Scientist: The target is coiled-coil-helix-coiled-coil-helix domain-containing protein 7, and the binder is a nanobody, numbered sequentially along its chain.

Target: MSRNVQRLRDHDTNPCLAETDASRQCMDDNNYRKDMCASYFLKYKNCRKFWHAIMIQRRRDDVKPNMPTADERENILKSIGGTPY

Starting nanobody: QVQLVESGGGLVQAGDSLRLSCAASGRSDLIYPAGWFRQALGKEREFVAVIDLIFDDTYYTDSVKGRFTISRDNAKNTVYLQMNSLKPEDTAVYYCARSTNYNKDKWYLPEVYDYWGQGTQVTVSS

Co-folded model of the target and the binder:
């Protein structure tokens, strides 16, 4: 198996992997019509906005890694009462 | 540790406007809503307004809708409450607050807020 395939699917480095896959699947299912997948794009955009805000705050606070790992992200989502996107 | 400092309170006449500011300083991990509460003499602290600092969604208690606007300035780490068409009933100590609780259905409850300012007095004379 190629290391590039594992890296692209690495849950620790891609906080929005599921949202990416869902958006891609929607486009594949709808003959690449963007208007049919607007809600998936919005969810992906909000996922990116949320985790980017967290990463910037962690960088400001000198917390490493700046992008939380998959386990850290799960704990963050639990502490705030669920997924905000 | 977050420190919150309100400013902009004062004595005004009915119909006037005031703008309250809440400056945040210190280390601020995961503090998502910024809220304003108020407490009139002899009453319990009540919800006024809240803003989601990530997505900019805003919510207001019914008695201030259309008159008050909550906003923020990211560069200054400051949240504002613009209060227009003030009434004597708006007289209270106004408090800003921050929380790590992202359950929007509970943001009207003072007990979900972890950090509070000292309060600023707003007095509206008739």
């Amino acid at each position: 198996m190629s290391r590039n395939v594992q890296r692209l699917r690495d849950h620790d480095t891609n906080p929005c992997l599921a949202e990416t896959d869902a958006s891609r699947q929607c486009m594949d299912d709808n003959n690449y019509r963007k208007d049919m997948c607007a809600s998936y794009f919005l969810k992906y955009k909000n996922c990116r906005k949320f985790w980017h805000a967290i990463m910037i705050q962690r960088r400001r606070d000198d917390v490493k890694p700046n992008m939380p790992t998959a386990d850290e992200r799960e704990n963050i989502l639990k502490s705030i009462g669920g997924t905000p996107y | 540790q977050v420190q919150l400092v309100e400013s902009g309170g004062g004595l005004v006449q009915a119909g006037d406007s005031l703008r309250l500011s809440c400056a945040a300083s210190g280390r601020s991990d995961l503090i998502y809503p910024a809220g304003w509460f108020r407490q009139a003499l002899g009453k319990e602290r009540e919800f006024v307004a809240v803003i989601d600092l990530i997505f900019d969604d805003t919510y207001y208690t019914d008695s201030v809708k259309g008159r008050f606007t909550i906003s923020r300035d990211n560069a200054k780490n400051t949240v504002y409450l613009q209060m227009n068409s003030l009434k004597p009933e708006d007289t209270a100590v106004y408090y800003c607050a921050r929380s790590t609780n992202y359950n929007k259905d509970k943001w009207y409850l003072p007990e979900v807020y972890d950090y509070w300012g000292q309060g600023t007095q707003v007095t509206v004379s008739s």

What is the site like?

Colleague: It is mostly helical. The nanobody's CDR2 residues I54 and F55 cover the target's N46, K49, F50 and A53. In CDR1, R27 forms a salt bridge with target D61, and L30's backbone hydrogen-bonds to Q57. In CDR3, Y102 rests on target I80 and P84. All structures and binding changes here are computed, not measured in a lab.

Scientist: Suppose we swap in T58I. Is that an upgrade for binding?

Colleague: Yes, a predicted upgrade. Neither threonine nor isoleucine at this CDR2 position touches the target steadily, so contacts don't explain it. This mutant becomes the parent, the best design so far, on which further mutations are made.

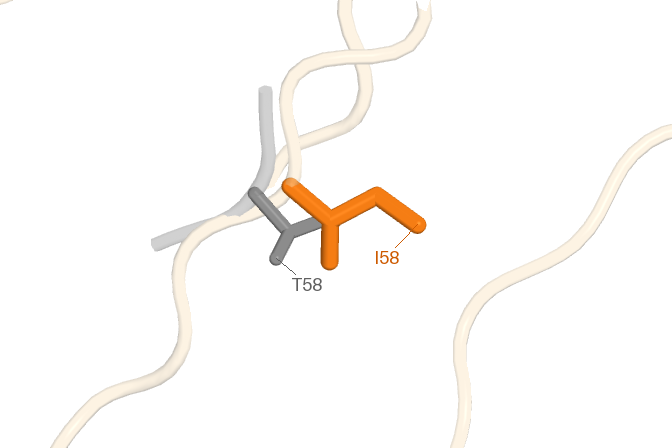
T58I has no target residue near enough to draw; close-ups show old side chains in gray, new ones in orange and target residues in blue. These views use one predicted model apiece and draw its polar contacts as dashes; only those that persist from model to model count as bonds in the text.

Scientist: Could D29Y, Y32F and E111G together cost the binder some grip?

Colleague: No, the modelled grip tightens. In CDR1, D29 has no steady contact, whereas Y29 lies against target R60, and an aromatic ring suits arginine's flat end. Positions 32 and 111 make no lasting contact before or after. The mutations share the credit, and all three carry forward.

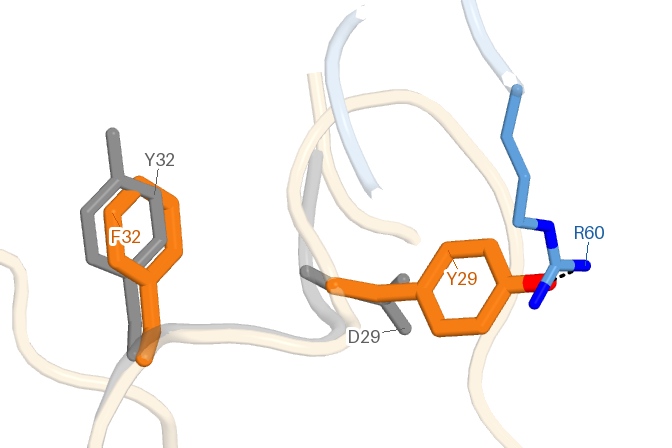
D29Y and Y32F, with target R60.

Scientist: Does the mutant with R27K, L30I and F55K lose or gain affinity?

Colleague: It loses predicted affinity. R27 sits against target D61, but K27 only grazes R60. I30 gives up L30's contacts with Q57 and R60. Lysine at 55 leaves the ring's place on N46, K49 and F50 for P84 and Y85. The binder shifts and finds new contacts, including its I31 on target F50, but these apparently don't compensate. The parent stays.

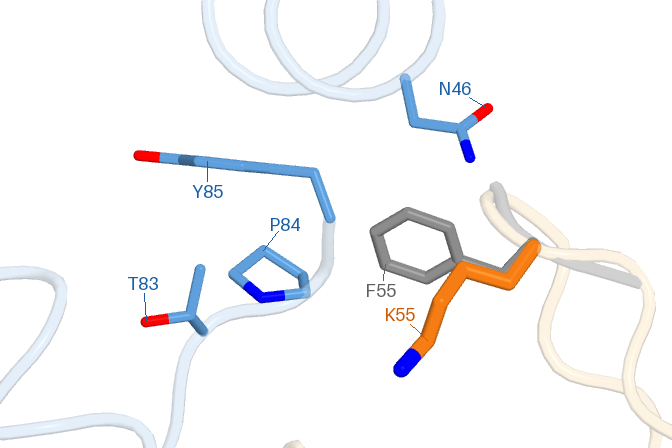
F55K, with the old binder laid onto the new pose, and target N46, T83, P84 and Y85.

Scientist: Following I31N, I54V and N101F, how does the binder compare with the parent?

Colleague: It is predicted to bind far worse, with no reliable placement on the target. In the parent, I31 touches target A53, the binder's I54 covers K49, F50 and A53, and N101 brushes I80. Making one hydrophobic contact polar and shortening another could both hurt, but the effects can't be separated.

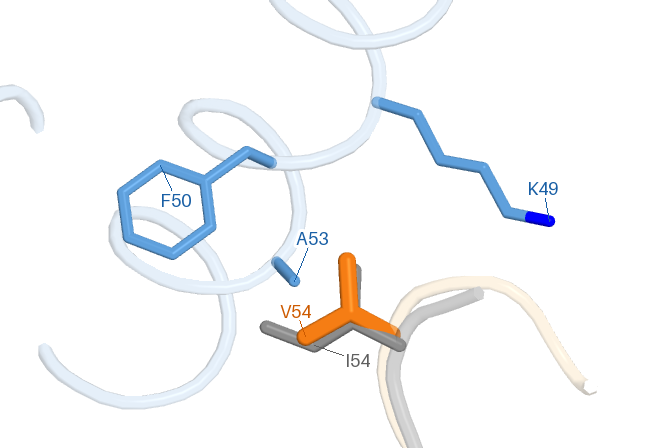
The binder's I54V, with target K49, F50 and A53.

Scientist: Weaker or stronger with S28T?

Colleague: Weaker, in the prediction. S28 in CDR1 has a backbone hydrogen bond to target D61, while T28 just skims Q57 and D61. Neighbouring R27 loses its D61 contact too. Threonine's extra methyl may fit poorly in this parent's loop.

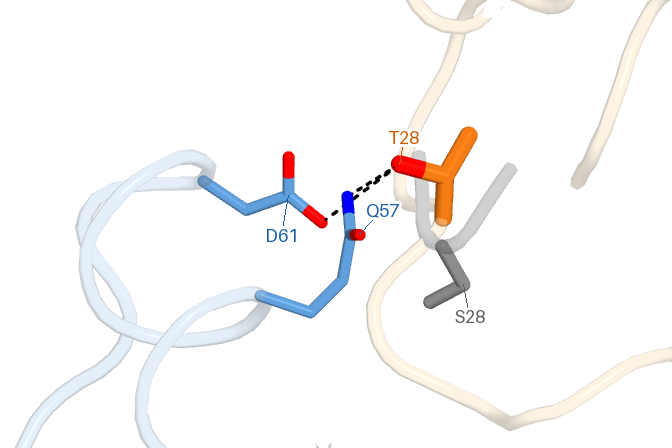
S28T, with target Q57 and D61.

Scientist: Would I54L in the binder be an upgrade?

Colleague: No, a large predicted downgrade, leaving no convincing complex. Leucine is as big and as hydrophobic as isoleucine but branches farther from the backbone. That suggests shape matters against target K49, F50 and A53.

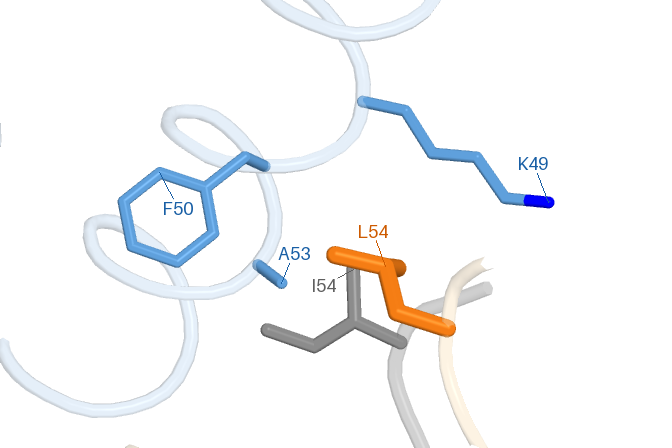
The binder's I54L, with target K49, F50 and A53.

Scientist: Could K106A loosen the grip?

Colleague: Yes, the computed grip loosens. This CDR3 position has no steady target contact as lysine or alanine, yet the binder's I31 comes away from target A53. Any effect is presumably indirect.

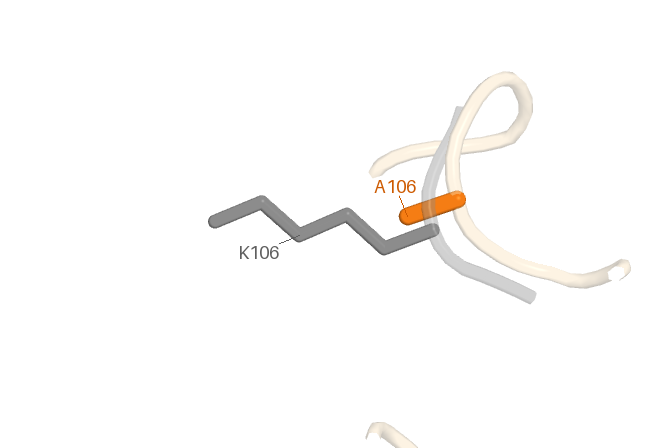
K106A, with no target residue close enough to draw.

Scientist: Do I31L, I54F and Y102G lose or gain affinity?

Colleague: They lose a great deal of predicted affinity, and the binder's position becomes uncertain. All three CDRs are affected: I31 on target A53 is reshaped, the binder's I54 becomes a bulky ring, and glycine removes the side chain lying on I80 and P84. Glycine could also unsettle Y102's backbone hydrogen bond to I80. No one mutation can be blamed.

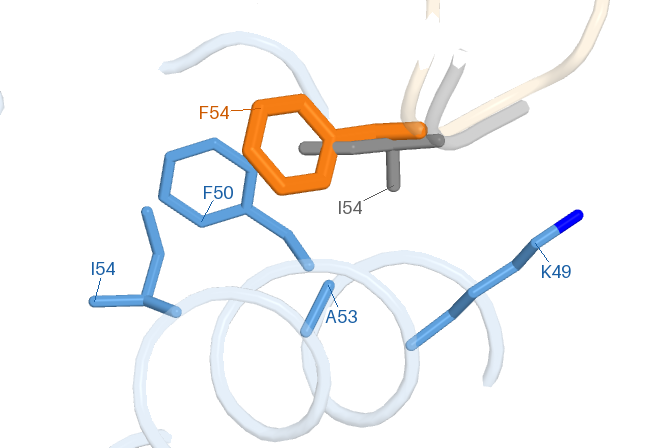
The binder's I54F, with target K49, F50, A53 and I54.

Scientist: Following S28T, N103G and K106A, how does binding compare?

Colleague: It is expected to be far worse, without a trustworthy pose. In the parent, S28 bonds to target D61, N103 in CDR3 scarcely reaches I80, and K106 has no steady contact. Two of these mutations are already unfavorable alone, so the penalties may add up.

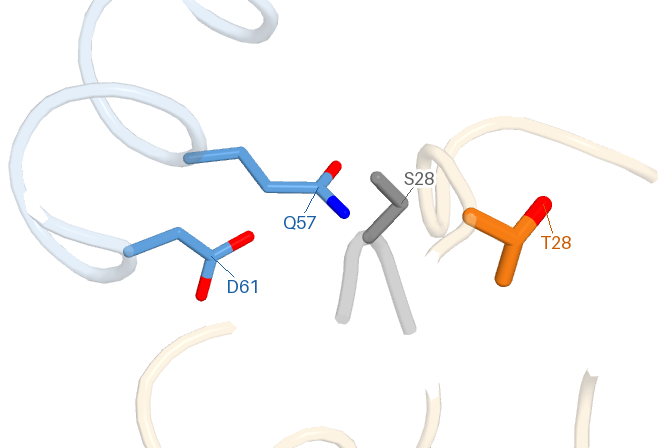
S28T, with target Q57 and D61.

Scientist: Weaker or stronger with the binder's I54A?

Colleague: Much weaker, by prediction, with no dependable docking. A lone methyl probably can't cover target K49, F50 and A53 as isoleucine does. Together with leucine, this suggests the position needs both bulk and the right branching.

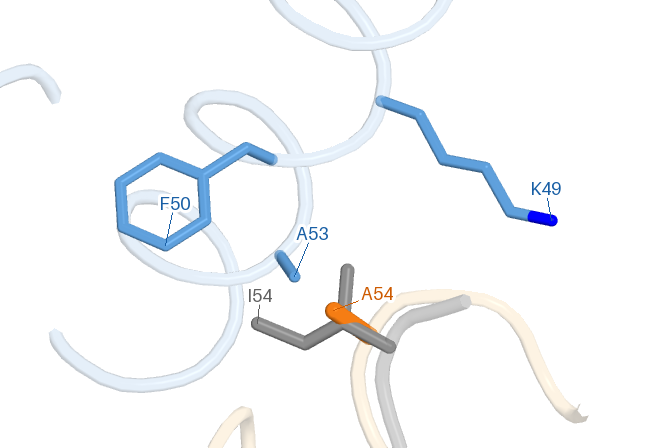
The binder's I54A, with target K49, F50 and A53.

Scientist: Suppose we try L109N. An upgrade?

Colleague: No, more of a wash in the model. This CDR3 position goes from hydrophobic to polar, but neither residue engages the target steadily. The parent stays.

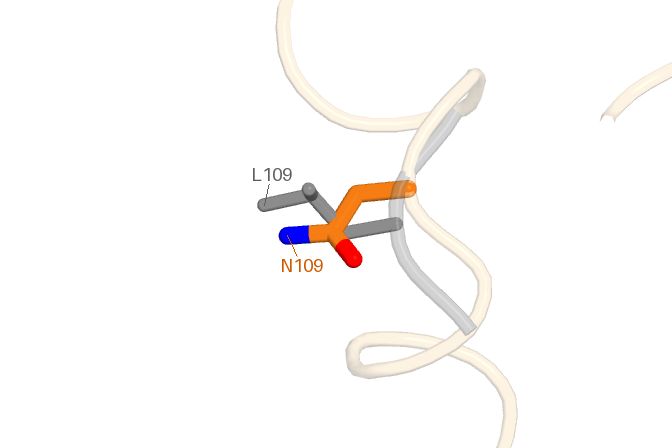
L109N, with no target residue in drawing range.

Scientist: Could Y108R cost some grip?

Colleague: Yes, the predicted grip loosens. Neither tyrosine nor arginine here in CDR3 holds a target contact, but the binder's I31 again loses target A53. The contacts don't show how the two are linked.

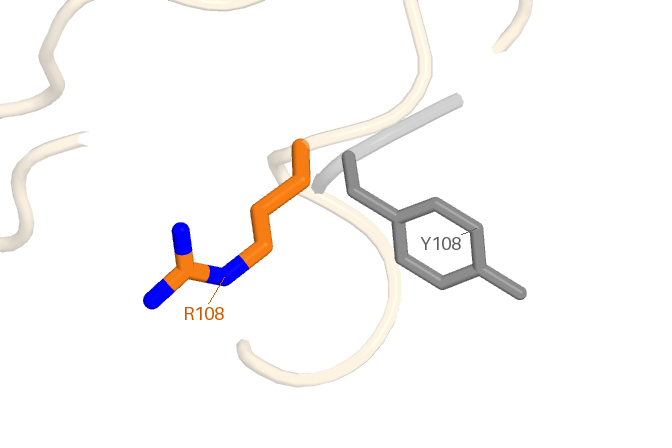
Y108R, with no target residue near enough to show.

Scientist: Does affinity fall or rise with S28K, Y29E and I31W?

Colleague: Predicted affinity falls sharply, and no credible pose remains. The parent uses these CDR1 positions to reach target D61, R60 and A53, respectively. Lysine near D61 and glutamate near R60 look complementary on paper, but the ring on R60 is gone, and tryptophan may crowd the helix at A53. Which matters most is unresolved.

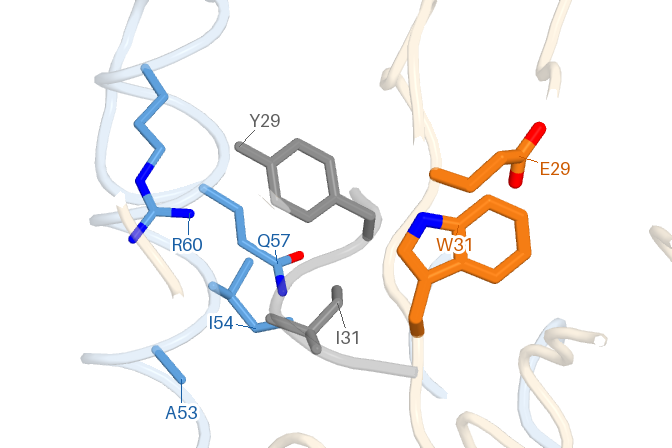
I31W and Y29E, with target A53, I54, Q57 and R60.

Scientist: Following S28T, L30F and I54V, how does the binder compare?

Colleague: Its computed binding is far worse. T28 loses the hydrogen bond to target D61. F30 exchanges L30's hold on Q57 and R60 for the target's hydrophobic I54, I76 and I80. The binder's V54 keeps F50 and A53 but misses K49. Elsewhere, I31 lets go of A53, F55 of F50 and Y102 of I80. The new hydrophobic packing seems not to repay such widespread losses.

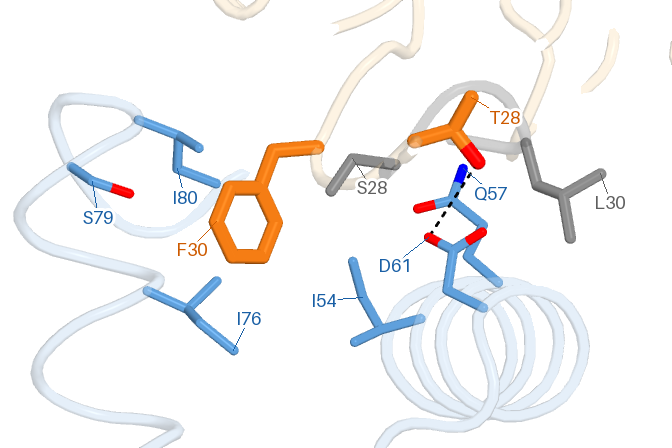
L30F and S28T, with the old binder laid onto the new pose, and target I54, Q57, D61, I76, S79 and I80.

Scientist: Weaker or stronger with S28T, P33A and K106A?

Colleague: Stronger, in the prediction, and all three enter the new parent. The pose shifts. Where S28 has a backbone bond to target D61, T28 hydrogen-bonds to both Q57 and D61 through backbone and side chain, and nestles against Q57. Y29 now lies on the target's I54 and R58 and hydrogen-bonds to R58. In exchange, R27 leaves D61, L30 leaves R60 and I31 leaves A53.

Positions 33 and 106 have no steady contact either way. Since S28T and K106A each hurt alone, removing the rigid proline may let CDR1 settle differently, though no mutant isolates P33A.

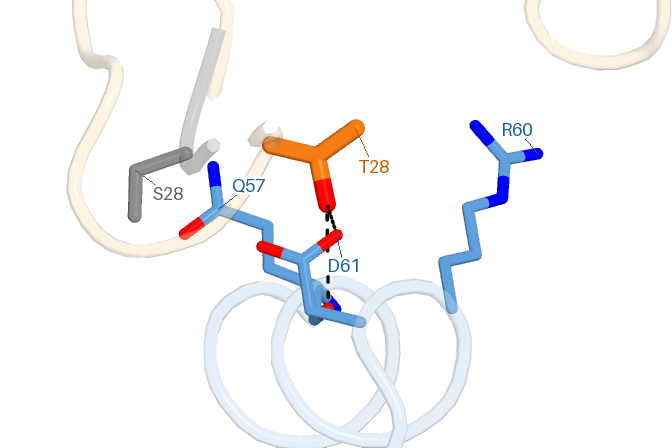
S28T, with target Q57, R60 and D61.

Scientist: Would Y29S, I31L and Y102S be an upgrade?

Colleague: No, a large predicted downgrade, with no well-defined complex. The parent's Y29 covers target I54 and R58 and hydrogen-bonds to R58 and D61, I31's backbone bonds to Q57, and Y102 rests on I80 and P84. Serine keeps a hydroxyl but lacks tyrosine's reach and flat surface. Losing both rings is a plausible cause, though I31L may contribute.

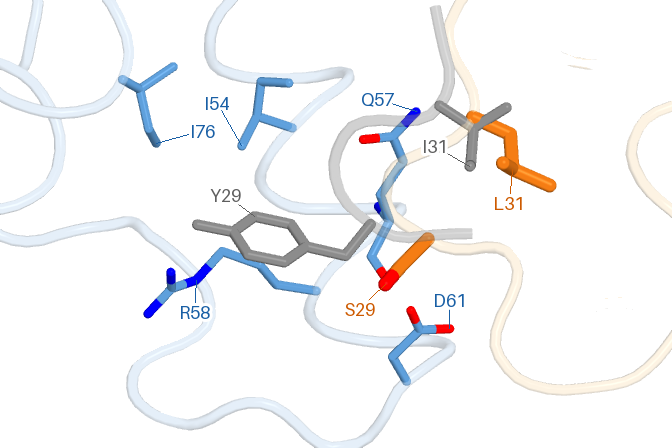
Y29S and I31L, with the mutant laid onto the earlier design's pose, and target I54, Q57, R58, D61 and I76.

Scientist: Could V112K cost some grip?

Colleague: No, the modelled grip stays about as before. Neither residue at this CDR3 position contacts the target steadily. The binder's F32 slips off the target's I54, at no clear cost. The parent stays.

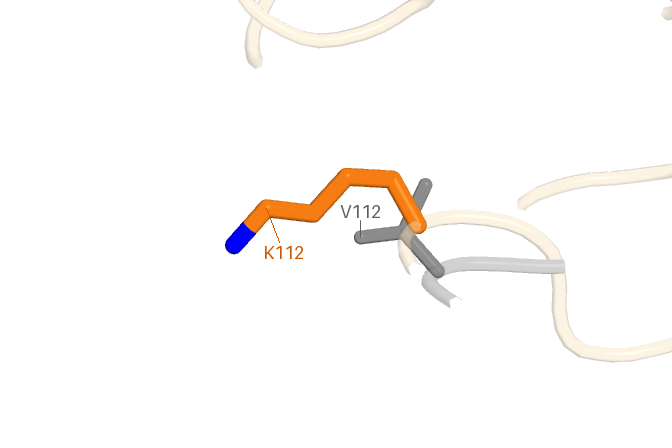
V112K, with no target residue close enough to draw.

Scientist: Does N103G lose or gain affinity?

Colleague: Neither, as predicted. In this parent N103 has no lasting target contact, and glycine has none either, so the side chain seems dispensable here. The mutation isn't kept.

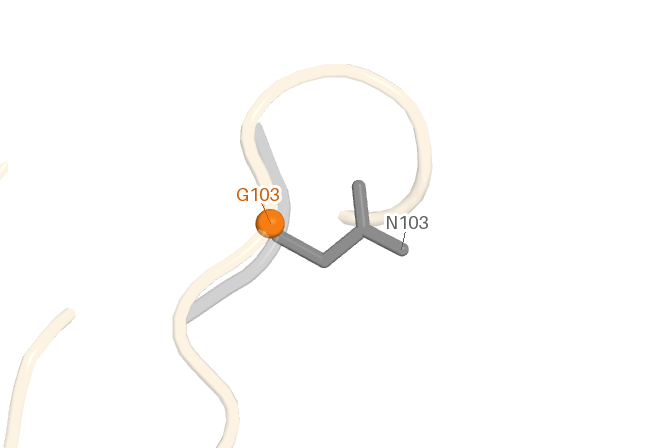
N103G, with no target residue in drawing range.

Scientist: Which design is best overall?

Colleague: The one carrying S28T, D29Y, Y32F, P33A, T58I, K106A and E111G. It is predicted to bind far better than the starting nanobody, with moderate confidence in its interface.

Its sequence is: QVQLVESGGGLVQAGDSLRLSCAASGRTYLIFAAGWFRQALGKEREFVAVIDLIFDDIYYTDSVKGRFTISRDNAKNTVYLQMNSLKPEDTAVYYCARSTNYNKDAWYLPGVYDYWGQGTQVTVSS

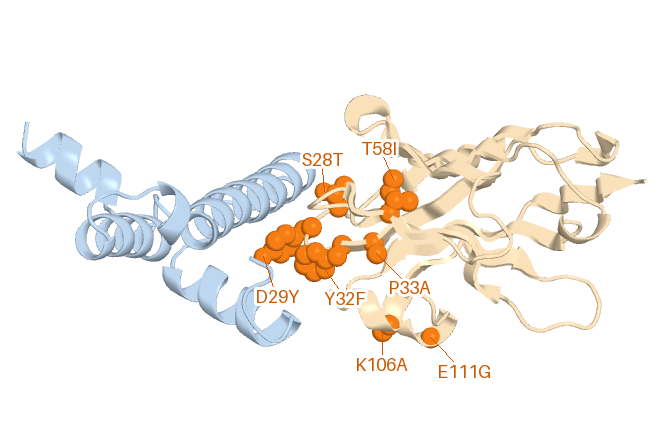
The final complex, with the target pale blue, the binder pale orange and side chains that differ from the start as orange spheres.

Scientist: So what does this target want from a binder?

Colleague: The predictions favor hydrophobic cover for the surface around target F50 and A53. Isoleucine at binder position 54 has the clearest support, with aromatic F55 beside it on N46, K49 and F50. F32 reaches the target's F50, I54 and I80, and Y102 covers I80 and P84, although these rings are never changed singly.

At the polar end, they favor a CDR1 that hydrogen-bonds to target Q57, R58 and D61. That means threonine at 28, in the company of A33 and A106, tyrosine at 29, and the backbones of L30 and I31 against Q57. Framework N74 adds a backbone bond to target R60.

They disfavor shrinking or reshaping the binder's I54, and combinations that replace contacting rings with small or charged residues. Positions 103, 109 and 112 tolerate the substitutions tried, but Y108R cautions against assuming that a residue without contacts is free to change. And as S28T shows, a mutation disfavored alone can belong to a favored combination.